Biochemist: The site on this alphaproteobacterial dihydroorotate dehydrogenase mixes aromatic and aliphatic side chains with polar groups and exposed backbone. How does a helical minibinder cover the greasy parts without stranding groups that need hydrogen bonds?

The target sequence is: MKLVFKICLYSEWQEAVNKGVYTGSALDLRDGFIHLSSSDQVIETAQLHFMNISDLLLVAVDPAGLDIRYEESRNGQMFPHLFSDLPVSAAVNVQPISMDADGVPIITADMLAAASA

The 93-residue starting binder is: DEEEEDDEEDEELRELLYKALVEVLENFSDDFSKEEIKEIIEIFKEDKAVRDKQLKNIKNAKKATSDEEFIIMVLFQNLQAYINKIKRKKEER

Predicted structure:
Amino acid sequence: MKLVFKICLYSEWQEAVNKGVYTGSALDLRDGFIHLSSSDQVIETAQLHFMNISDLLLVAVDPAGLDIRYEESRNGQMFPHLFSDLPVSAAVNVQPISMDADGVPIITADMLAAASA
Amino acid sequence: DEEEEDDEEDEELRELLYKALVEVLENFSDDFSKEEIKEIIEIFKEDKAVRDKQLKNIKNAKKATSDEEFIIMVLFQNLQAYINKIKRKKEER
């Protein structure tokens, strides 16, 4: 089973835990779907959009039963977009994302492998 | 290489995991009988692969951040994900 990933703030995910669903970031709400990434996309997504942001989480999601549509976006790549709220129970792994000295988010192959296991 | 010196820290982390599992299971008292909760705890104690996965989650979190509140949330979330997987399998029968 191929997991999909969400990068979000700790505070956003804590609120989602309290409610049972994650409703999305401000960008997700404006676009009308939750932006997700595949394992081969998530590192670049973090580097392009999440530099110098503390308290980030990598949330691994089981896509089974979710309304995920792959749509063309950055560089012609197909990205998973979720057209519903994300049930917290669909999260199979949660990990903090640290930054390197330059403020670049660190997502390693080990982190992605641990999510699948 | 470092695994033998980490055995004492691993033992402390295993005790933390066990206590956290019991605490998380209190939130599932409507989903599982007392006997089922006892079985879940026993399986967790006996299944090295399950314990090792949870230990790795904590160790990775500790490498990523020094914020203890953040580490505790990660611990609880990953245990809750484990319990939800058991719950889902029970409901599929």

Structural biologist: Every structure and binding effect here comes from computation, not measurement. Initially, the binder's third helix rests Ala61 and Ala64 against target Pro96, while its fourth spans the target's Tyr10 to Gln14 helix and Val92 to Pro96 strand. Each mutant is compared with the parent sequence, meaning the best design so far.

Biochemist: Would V74F be a step backward for this binder?

Structural biologist: Yes, predicted binding worsens. Val74, in the fourth helix, packs against target Pro96. Phenylalanine may be too bulky there, but the mutant cannot be placed reliably, so that is a guess.

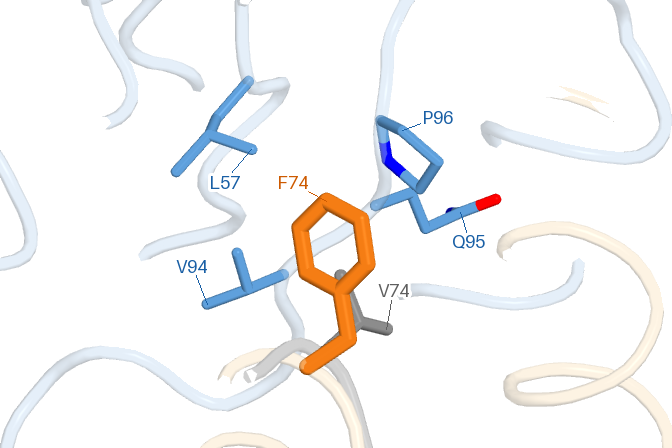
V74F near target Leu57, Val94, Gln95 and Pro96, with the old side chain gray, the new one orange and target residues blue. Dashes in these pictures mark polar contacts in a single prediction; a bond that most other predictions lack is treated as absent in the text.

Biochemist: Explain briefly how N60L, V74M, N78F and N84Q together change binding.

Structural biologist: They erode predicted binding. Binder Asn60 and Asn84 only graze the target, but Val74 meets target Pro96, and Asn78 hydrogen-bonds to target Val94's backbone, which a phenylalanine side chain cannot do. The mutant's position is uncertain, and no single change can be blamed.

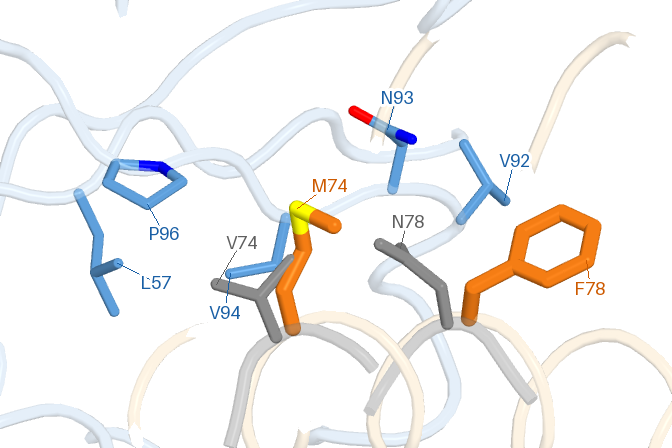
V74M and N78F, overlaid on the earlier design's pose, near target Leu57, Val94 and Pro96.

Biochemist: Does the F70L, N78L mutant retain less affinity than the parent sequence?

Structural biologist: Yes, it is predicted to retain less. Phe70, in the fourth helix, lies against target Tyr10, Leu57 and Pro96. Leucine offers less surface there and cannot replace binder Asn78's hydrogen bond. Either could matter, since no dependable pose emerges.

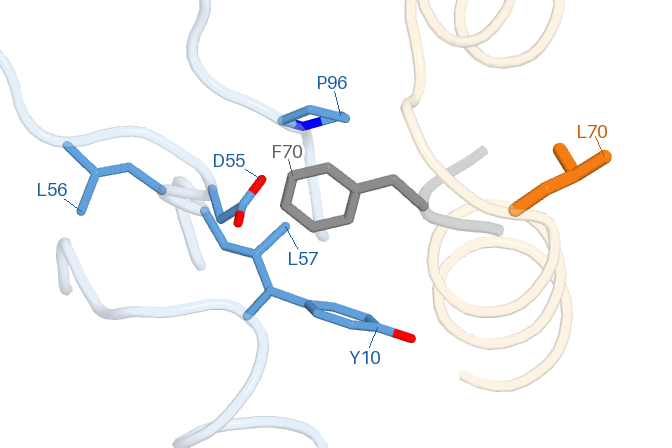
F70L, overlaid on the earlier design's pose, near target Tyr10, Leu57 and Pro96.

Biochemist: Would K53R, N57E, E69K and N78D set the binder back?

Structural biologist: Yes, computed binding worsens, again without a trustworthy pose. Binder Lys53 and Glu69 hardly reach the target, whereas Asn57 and Asn78 hydrogen-bond to target Asn93 and Val94. Turning both amides into acids may spoil those bonds.

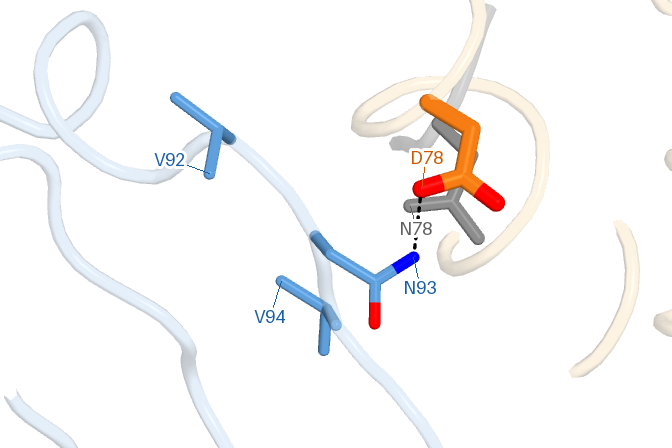
N78D beside target Val92, Asn93 and Val94.

Biochemist: What do A64L and A81E do to binding?

Structural biologist: They weaken it in the prediction. Binder Ala64 touches target Pro96, and Ala81, in the fourth helix, touches target Val92. Added bulk or a charge against nonpolar surface could be responsible, but the arrangement is too uncertain to tell.

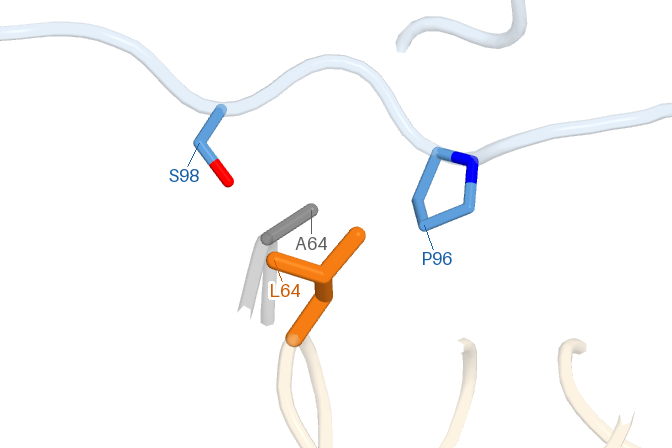
A64L beside target Pro96 and Ser98.

Biochemist: Does the D6N, F70R mutant hold less affinity?

Structural biologist: No, it is predicted to hold more, and becomes the parent sequence. Binder Arg70 gives up phenylalanine's contacts with target Leu57 and Pro96, keeps Tyr10 and forms a salt bridge with Asp55. Arginine suits such a boundary, with a stalk for packing and a charged tip for pairing. Binder position 6, in a loop, has no lasting contact either way, so F70R is the likelier cause, though it is not isolated.

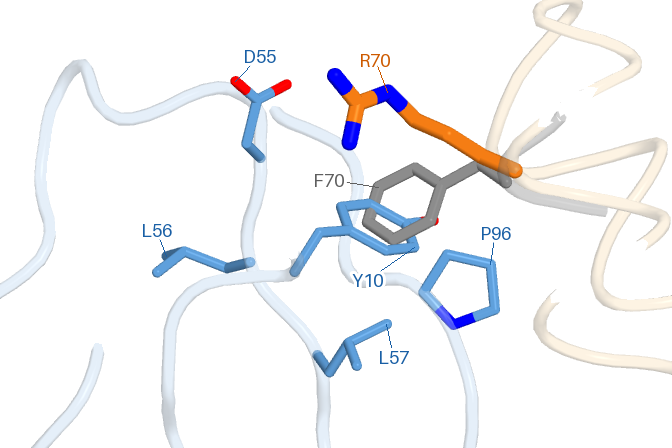
F70R among target Tyr10, Asp55, Leu57 and Pro96.

Biochemist: Would M73F be a step backward?

Structural biologist: No, a large predicted step forward, and it joins the parent sequence. Met73, in the fourth helix, touches target Tyr10, Gln14 and Leu57. Phe73 leaves Leu57 but covers Tyr10, Trp13, Gln14 and Val17. A broad, rigid ring probably fits this largely hydrophobic helix face better than a flexible chain.

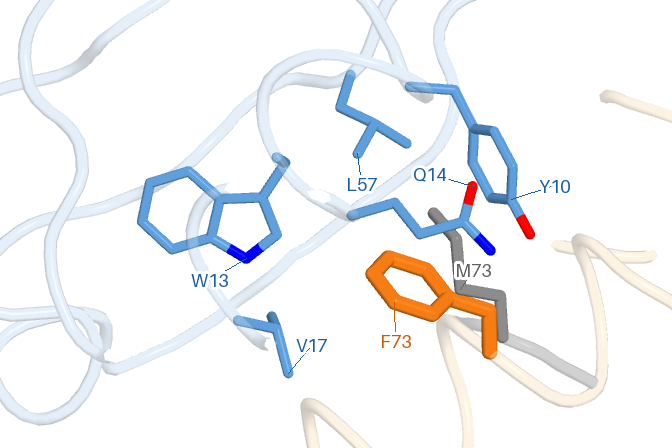
M73F among target Tyr10, Trp13, Gln14, Val17 and Leu57.

Biochemist: How does V74F change binding in this background?

Structural biologist: It sharply erodes predicted binding. Phe74 keeps valine's contacts with target Val94 and Pro96 and adds Tyr10 and Leu57, while binder Asn78 gains a hydrogen bond to target Asn93. However, binder Ala61 leaves target Pro96, and Arg70 stops packing on target Asp55. The ring seems to make room at its neighbors' expense.

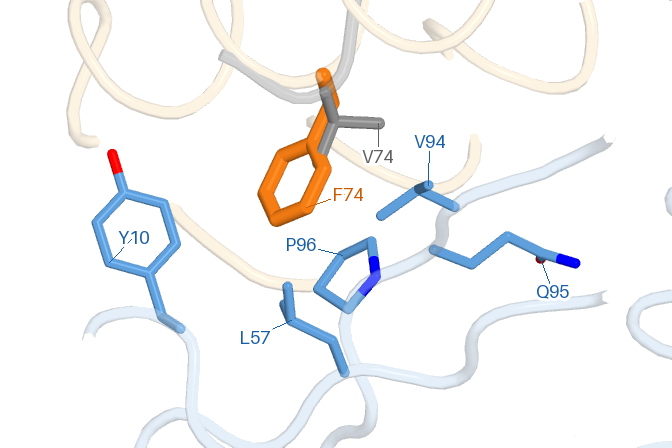
V74F among target Tyr10, Leu57, Val94 and Pro96.

Biochemist: Does the F73R mutant retain less affinity?

Structural biologist: Yes, far less by the prediction. Arg73 merely brushes target Tyr10 and Gln14, abandoning Trp13 and Val17, and binder Gln77 comes off target Val94. A new salt bridge from binder Lys56 to target Asp110 and a hydrogen bond from binder Asn60 to target Gln95 do not compensate. Unlike Arg70, this arginine finds no acidic partner, so it apparently sacrifices packing for little return.

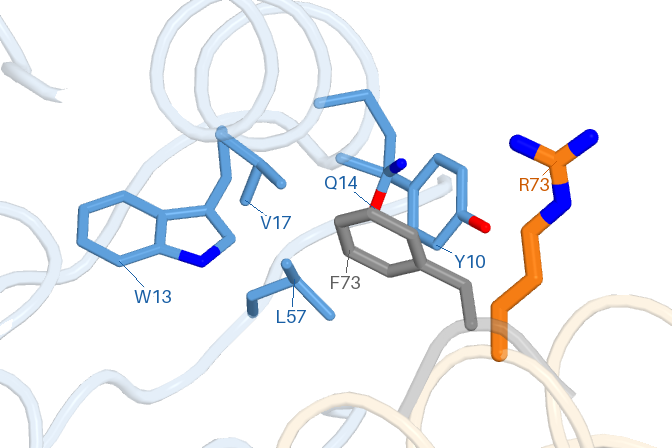
F73R near target Tyr10, Trp13, Gln14 and Val17.

Biochemist: Would K53L, A64S, R70Y and A81Y be a step backward?

Structural biologist: Yes, modelled binding worsens greatly. Binder Tyr70 reaches target Leu57, Pro96 and Leu56's backbone but forfeits the salt bridge. Binder Tyr81 spreads along target Ala91 to Val94 and hydrogen-bonds to Trp13, while binder Gln77 loses both Trp13 and Val94, and Val74 also loses Val94. Leu53 trades target Ala117 for Ala114, and Ser64 trades target Pro96 for Ser98. The new rings may displace useful contacts, though the blame cannot be divided.

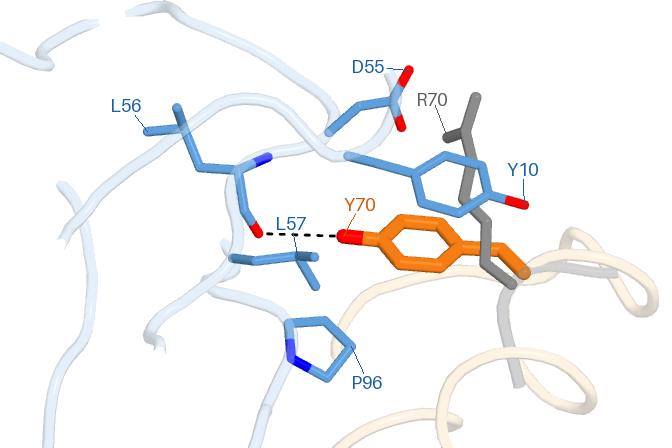
R70Y among target Tyr10, Asp55, Leu56, Leu57 and Pro96.

Biochemist: Explain briefly the effect of K56R, K62L, N84R and R93Q.

Structural biologist: They boost predicted binding, and all enter the parent sequence. In the fourth helix, Asn84 only skims target Ser89, but Arg84 packs against it and hydrogen-bonds to the backbone of Ser89 and Ala91. Its length and donor groups suit exposed carbonyls. Arg56, in the third helix, newly meets target Ala114, while binder positions 62 and 93 remain without stable contacts. The new arginines plausibly explain the gain, but neither is tested alone.

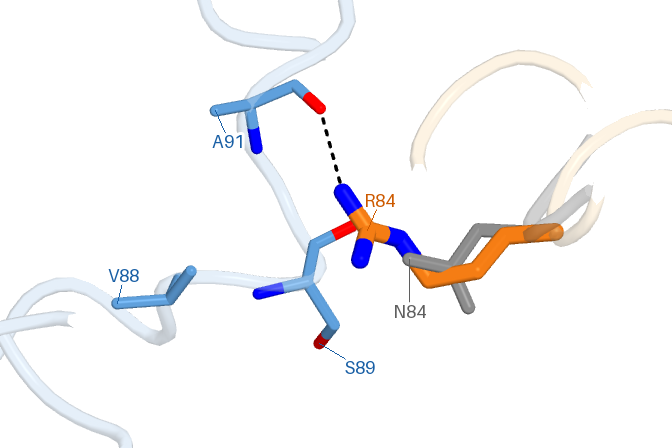
N84R beside target Val88, Ser89 and Ala91.

Biochemist: Does the A61S mutant retain less affinity?

Structural biologist: No, predicted affinity is about the same, and the parent sequence stays. Serine is small enough to sit against target Pro96 as alanine does. Binder Asn57 loses its hydrogen bond to target Asn93, suggesting that bond is not essential.

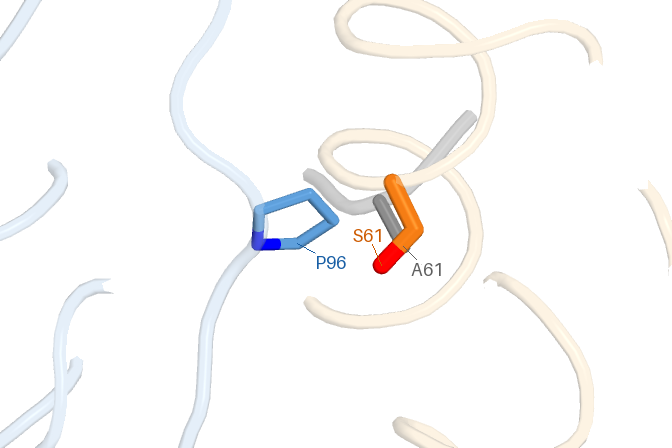
A61S beside target Pro96.

Biochemist: Would N57S with A64L set the binder back?

Structural biologist: Yes, predicted binding falls steeply. Ser57 makes no lasting contact in place of the bond to target Asn93, and Leu64 meets target Ser98 instead of Pro96. Binder Thr65 also leaves Pro96, and Lys53 stops packing on target Ala117. Since A61S sheds the Asn93 bond harmlessly, I suspect leucine unseats the third helix, but the changes are not separated.

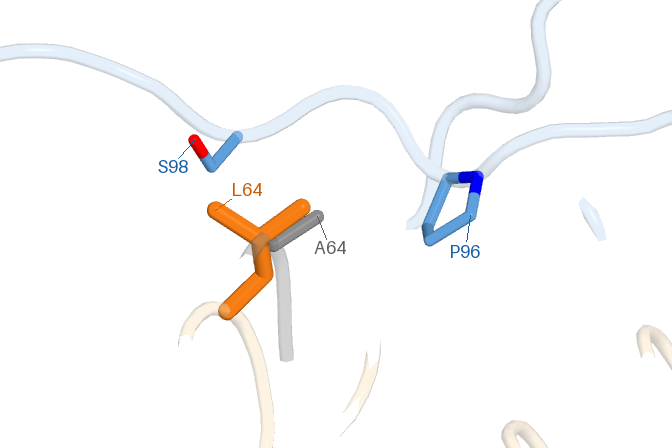
A64L near target Pro96 and Ser98.

Biochemist: How do F73Q and A81S change binding?

Structural biologist: They badly erode it in the model. Gln73 scarcely reaches target Tyr10 and Gln14 and leaves Trp13 and Val17. Ser81 keeps target Val92 and adds a hydrogen bond to Ala91's backbone, while binder Gln77 gains one to target Gln14 but loses its packing on Val94. As with F73R, added polar contacts seem a poor exchange for the ring.

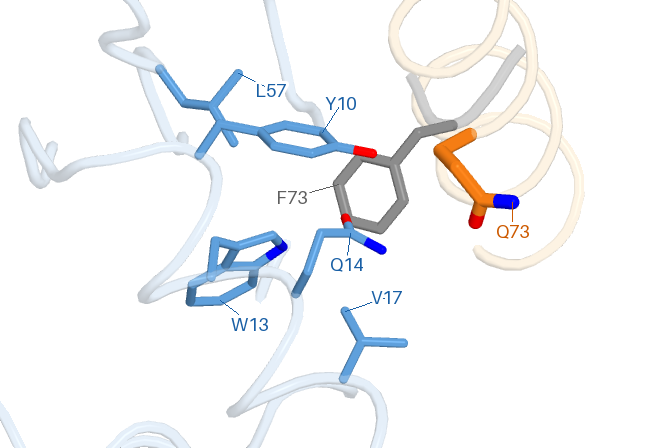
F73Q near target Tyr10, Trp13, Gln14 and Val17.

Biochemist: Does the R88K mutant hold less affinity?

Structural biologist: No, about the same is expected, so it is not adopted. Arg88, late in the fourth helix, hydrogen-bonds to target Ser89's backbone, whereas lysine just grazes target Asp62. That peripheral bond appears to contribute little.

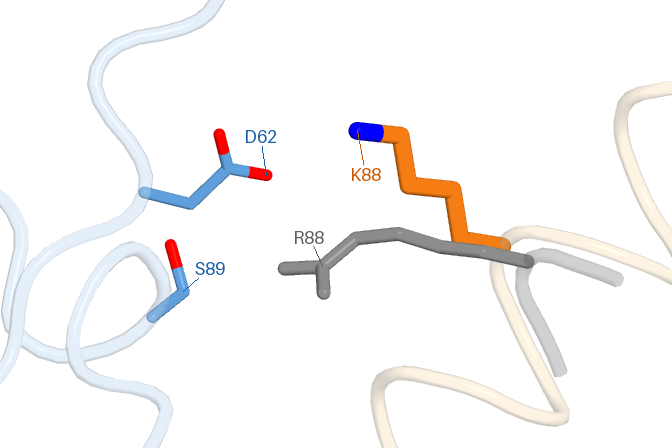
R88K near target Asp62 and Ser89.

Biochemist: Would N78D alone be a step backward?

Structural biologist: Yes, a large one in the prediction. Binder Asn78 hydrogen-bonds to target Val94's backbone, and with aspartate no convincing pose remains. Aspartate is nearly the same shape but charged and unable to donate, so the amide's donor group probably matters. That also fits the mutants carrying leucine or phenylalanine here.

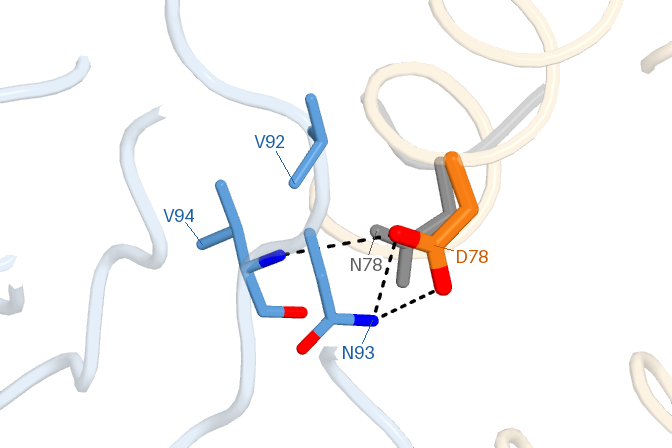
N78D beside target Val92, Asn93 and Val94.

Biochemist: What do K53E, R70Q, F73A and R84F do to binding?

Structural biologist: They greatly reduce predicted binding. Binder Gln70 keeps target Tyr10 but replaces the Asp55 salt bridge with a hydrogen bond, and Ala73 reaches only Tyr10. Phe84 still rests on target Ser89 without arginine's backbone bonds, and Glu53 leaves target Ala117, just brushing Ala114. Any of these losses may contribute.

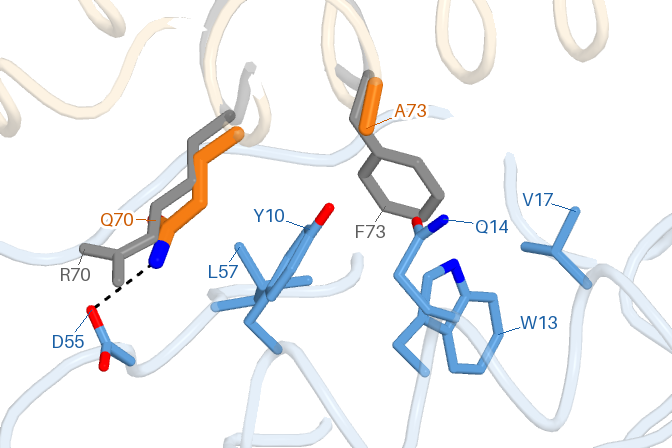
F73A and R70Q near target Tyr10, Trp13, Val17 and Asp55.

Biochemist: Does the N57Q, F73M mutant retain less affinity?

Structural biologist: Yes, it is computed to retain less. Gln57 loses the hydrogen bond to target Asn93, only skimming it and Ala114. Met73 touches target Tyr10, Trp13 and Leu57 but misses Gln14 and Val17. This fits the earlier preference for phenylalanine, although N57Q may share the cost.

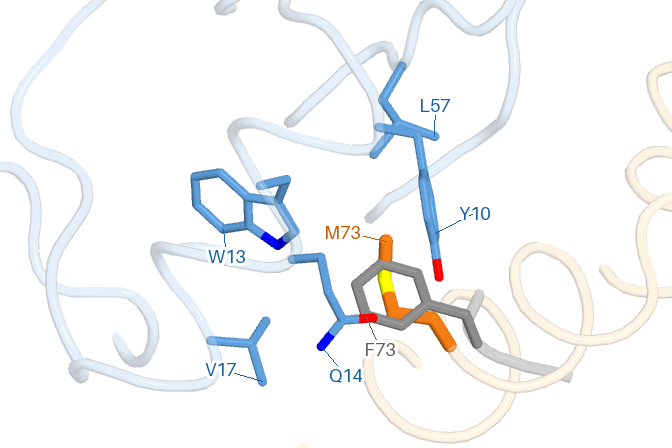
F73M among target Tyr10, Trp13, Gln14, Val17 and Leu57.

Biochemist: Which design comes out best overall?

Structural biologist: The one carrying D6N, K56R, K62L, F70R, M73F, N84R and R93Q. Its predicted binding is far better than the starting binder's, and its interface is modelled with confidence.

Its sequence is: DEEEENDEEDEELRELLYKALVEVLENFSDDFSKEEIKEIIEIFKEDKAVRDKQLRNIKNALKATSDEERIIFVLFQNLQAYIRKIKRKKEEQ

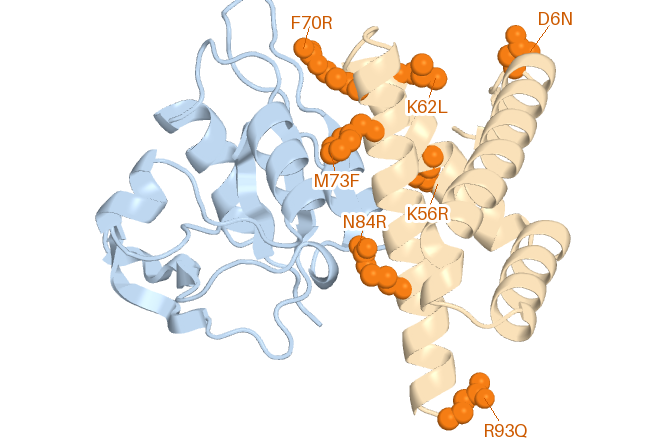
The final complex, with the target pale blue, the binder pale orange and side chains that differ from the start as orange spheres.

Biochemist: So what does this target want from a binder?

Structural biologist: The predictions favor a fourth helix that matches each patch in turn. The clearest preferences are phenylalanine at binder position 73 over target Tyr10, Trp13, Gln14 and Val17, compact valine at 74 against target Val94 and Pro96, and asparagine at 78 for target Val94's backbone. Binder Gln77 links target Trp13 and Val94, with Ala81 nearby on Val92.

With less direct support, they favor arginine at binder position 70 for target Asp55, at 84 for the Ser89 and Ala91 backbone, and perhaps at 56, plus alanine at 64 against target Pro96. Serine at binder position 61 and lysine at 88 are tolerated. They disfavor polar side chains at 73, a bulky ring at 74, loss of the amide at 78, and probably larger residues at 64 and 81, where new contacts can come at the expense of existing ones.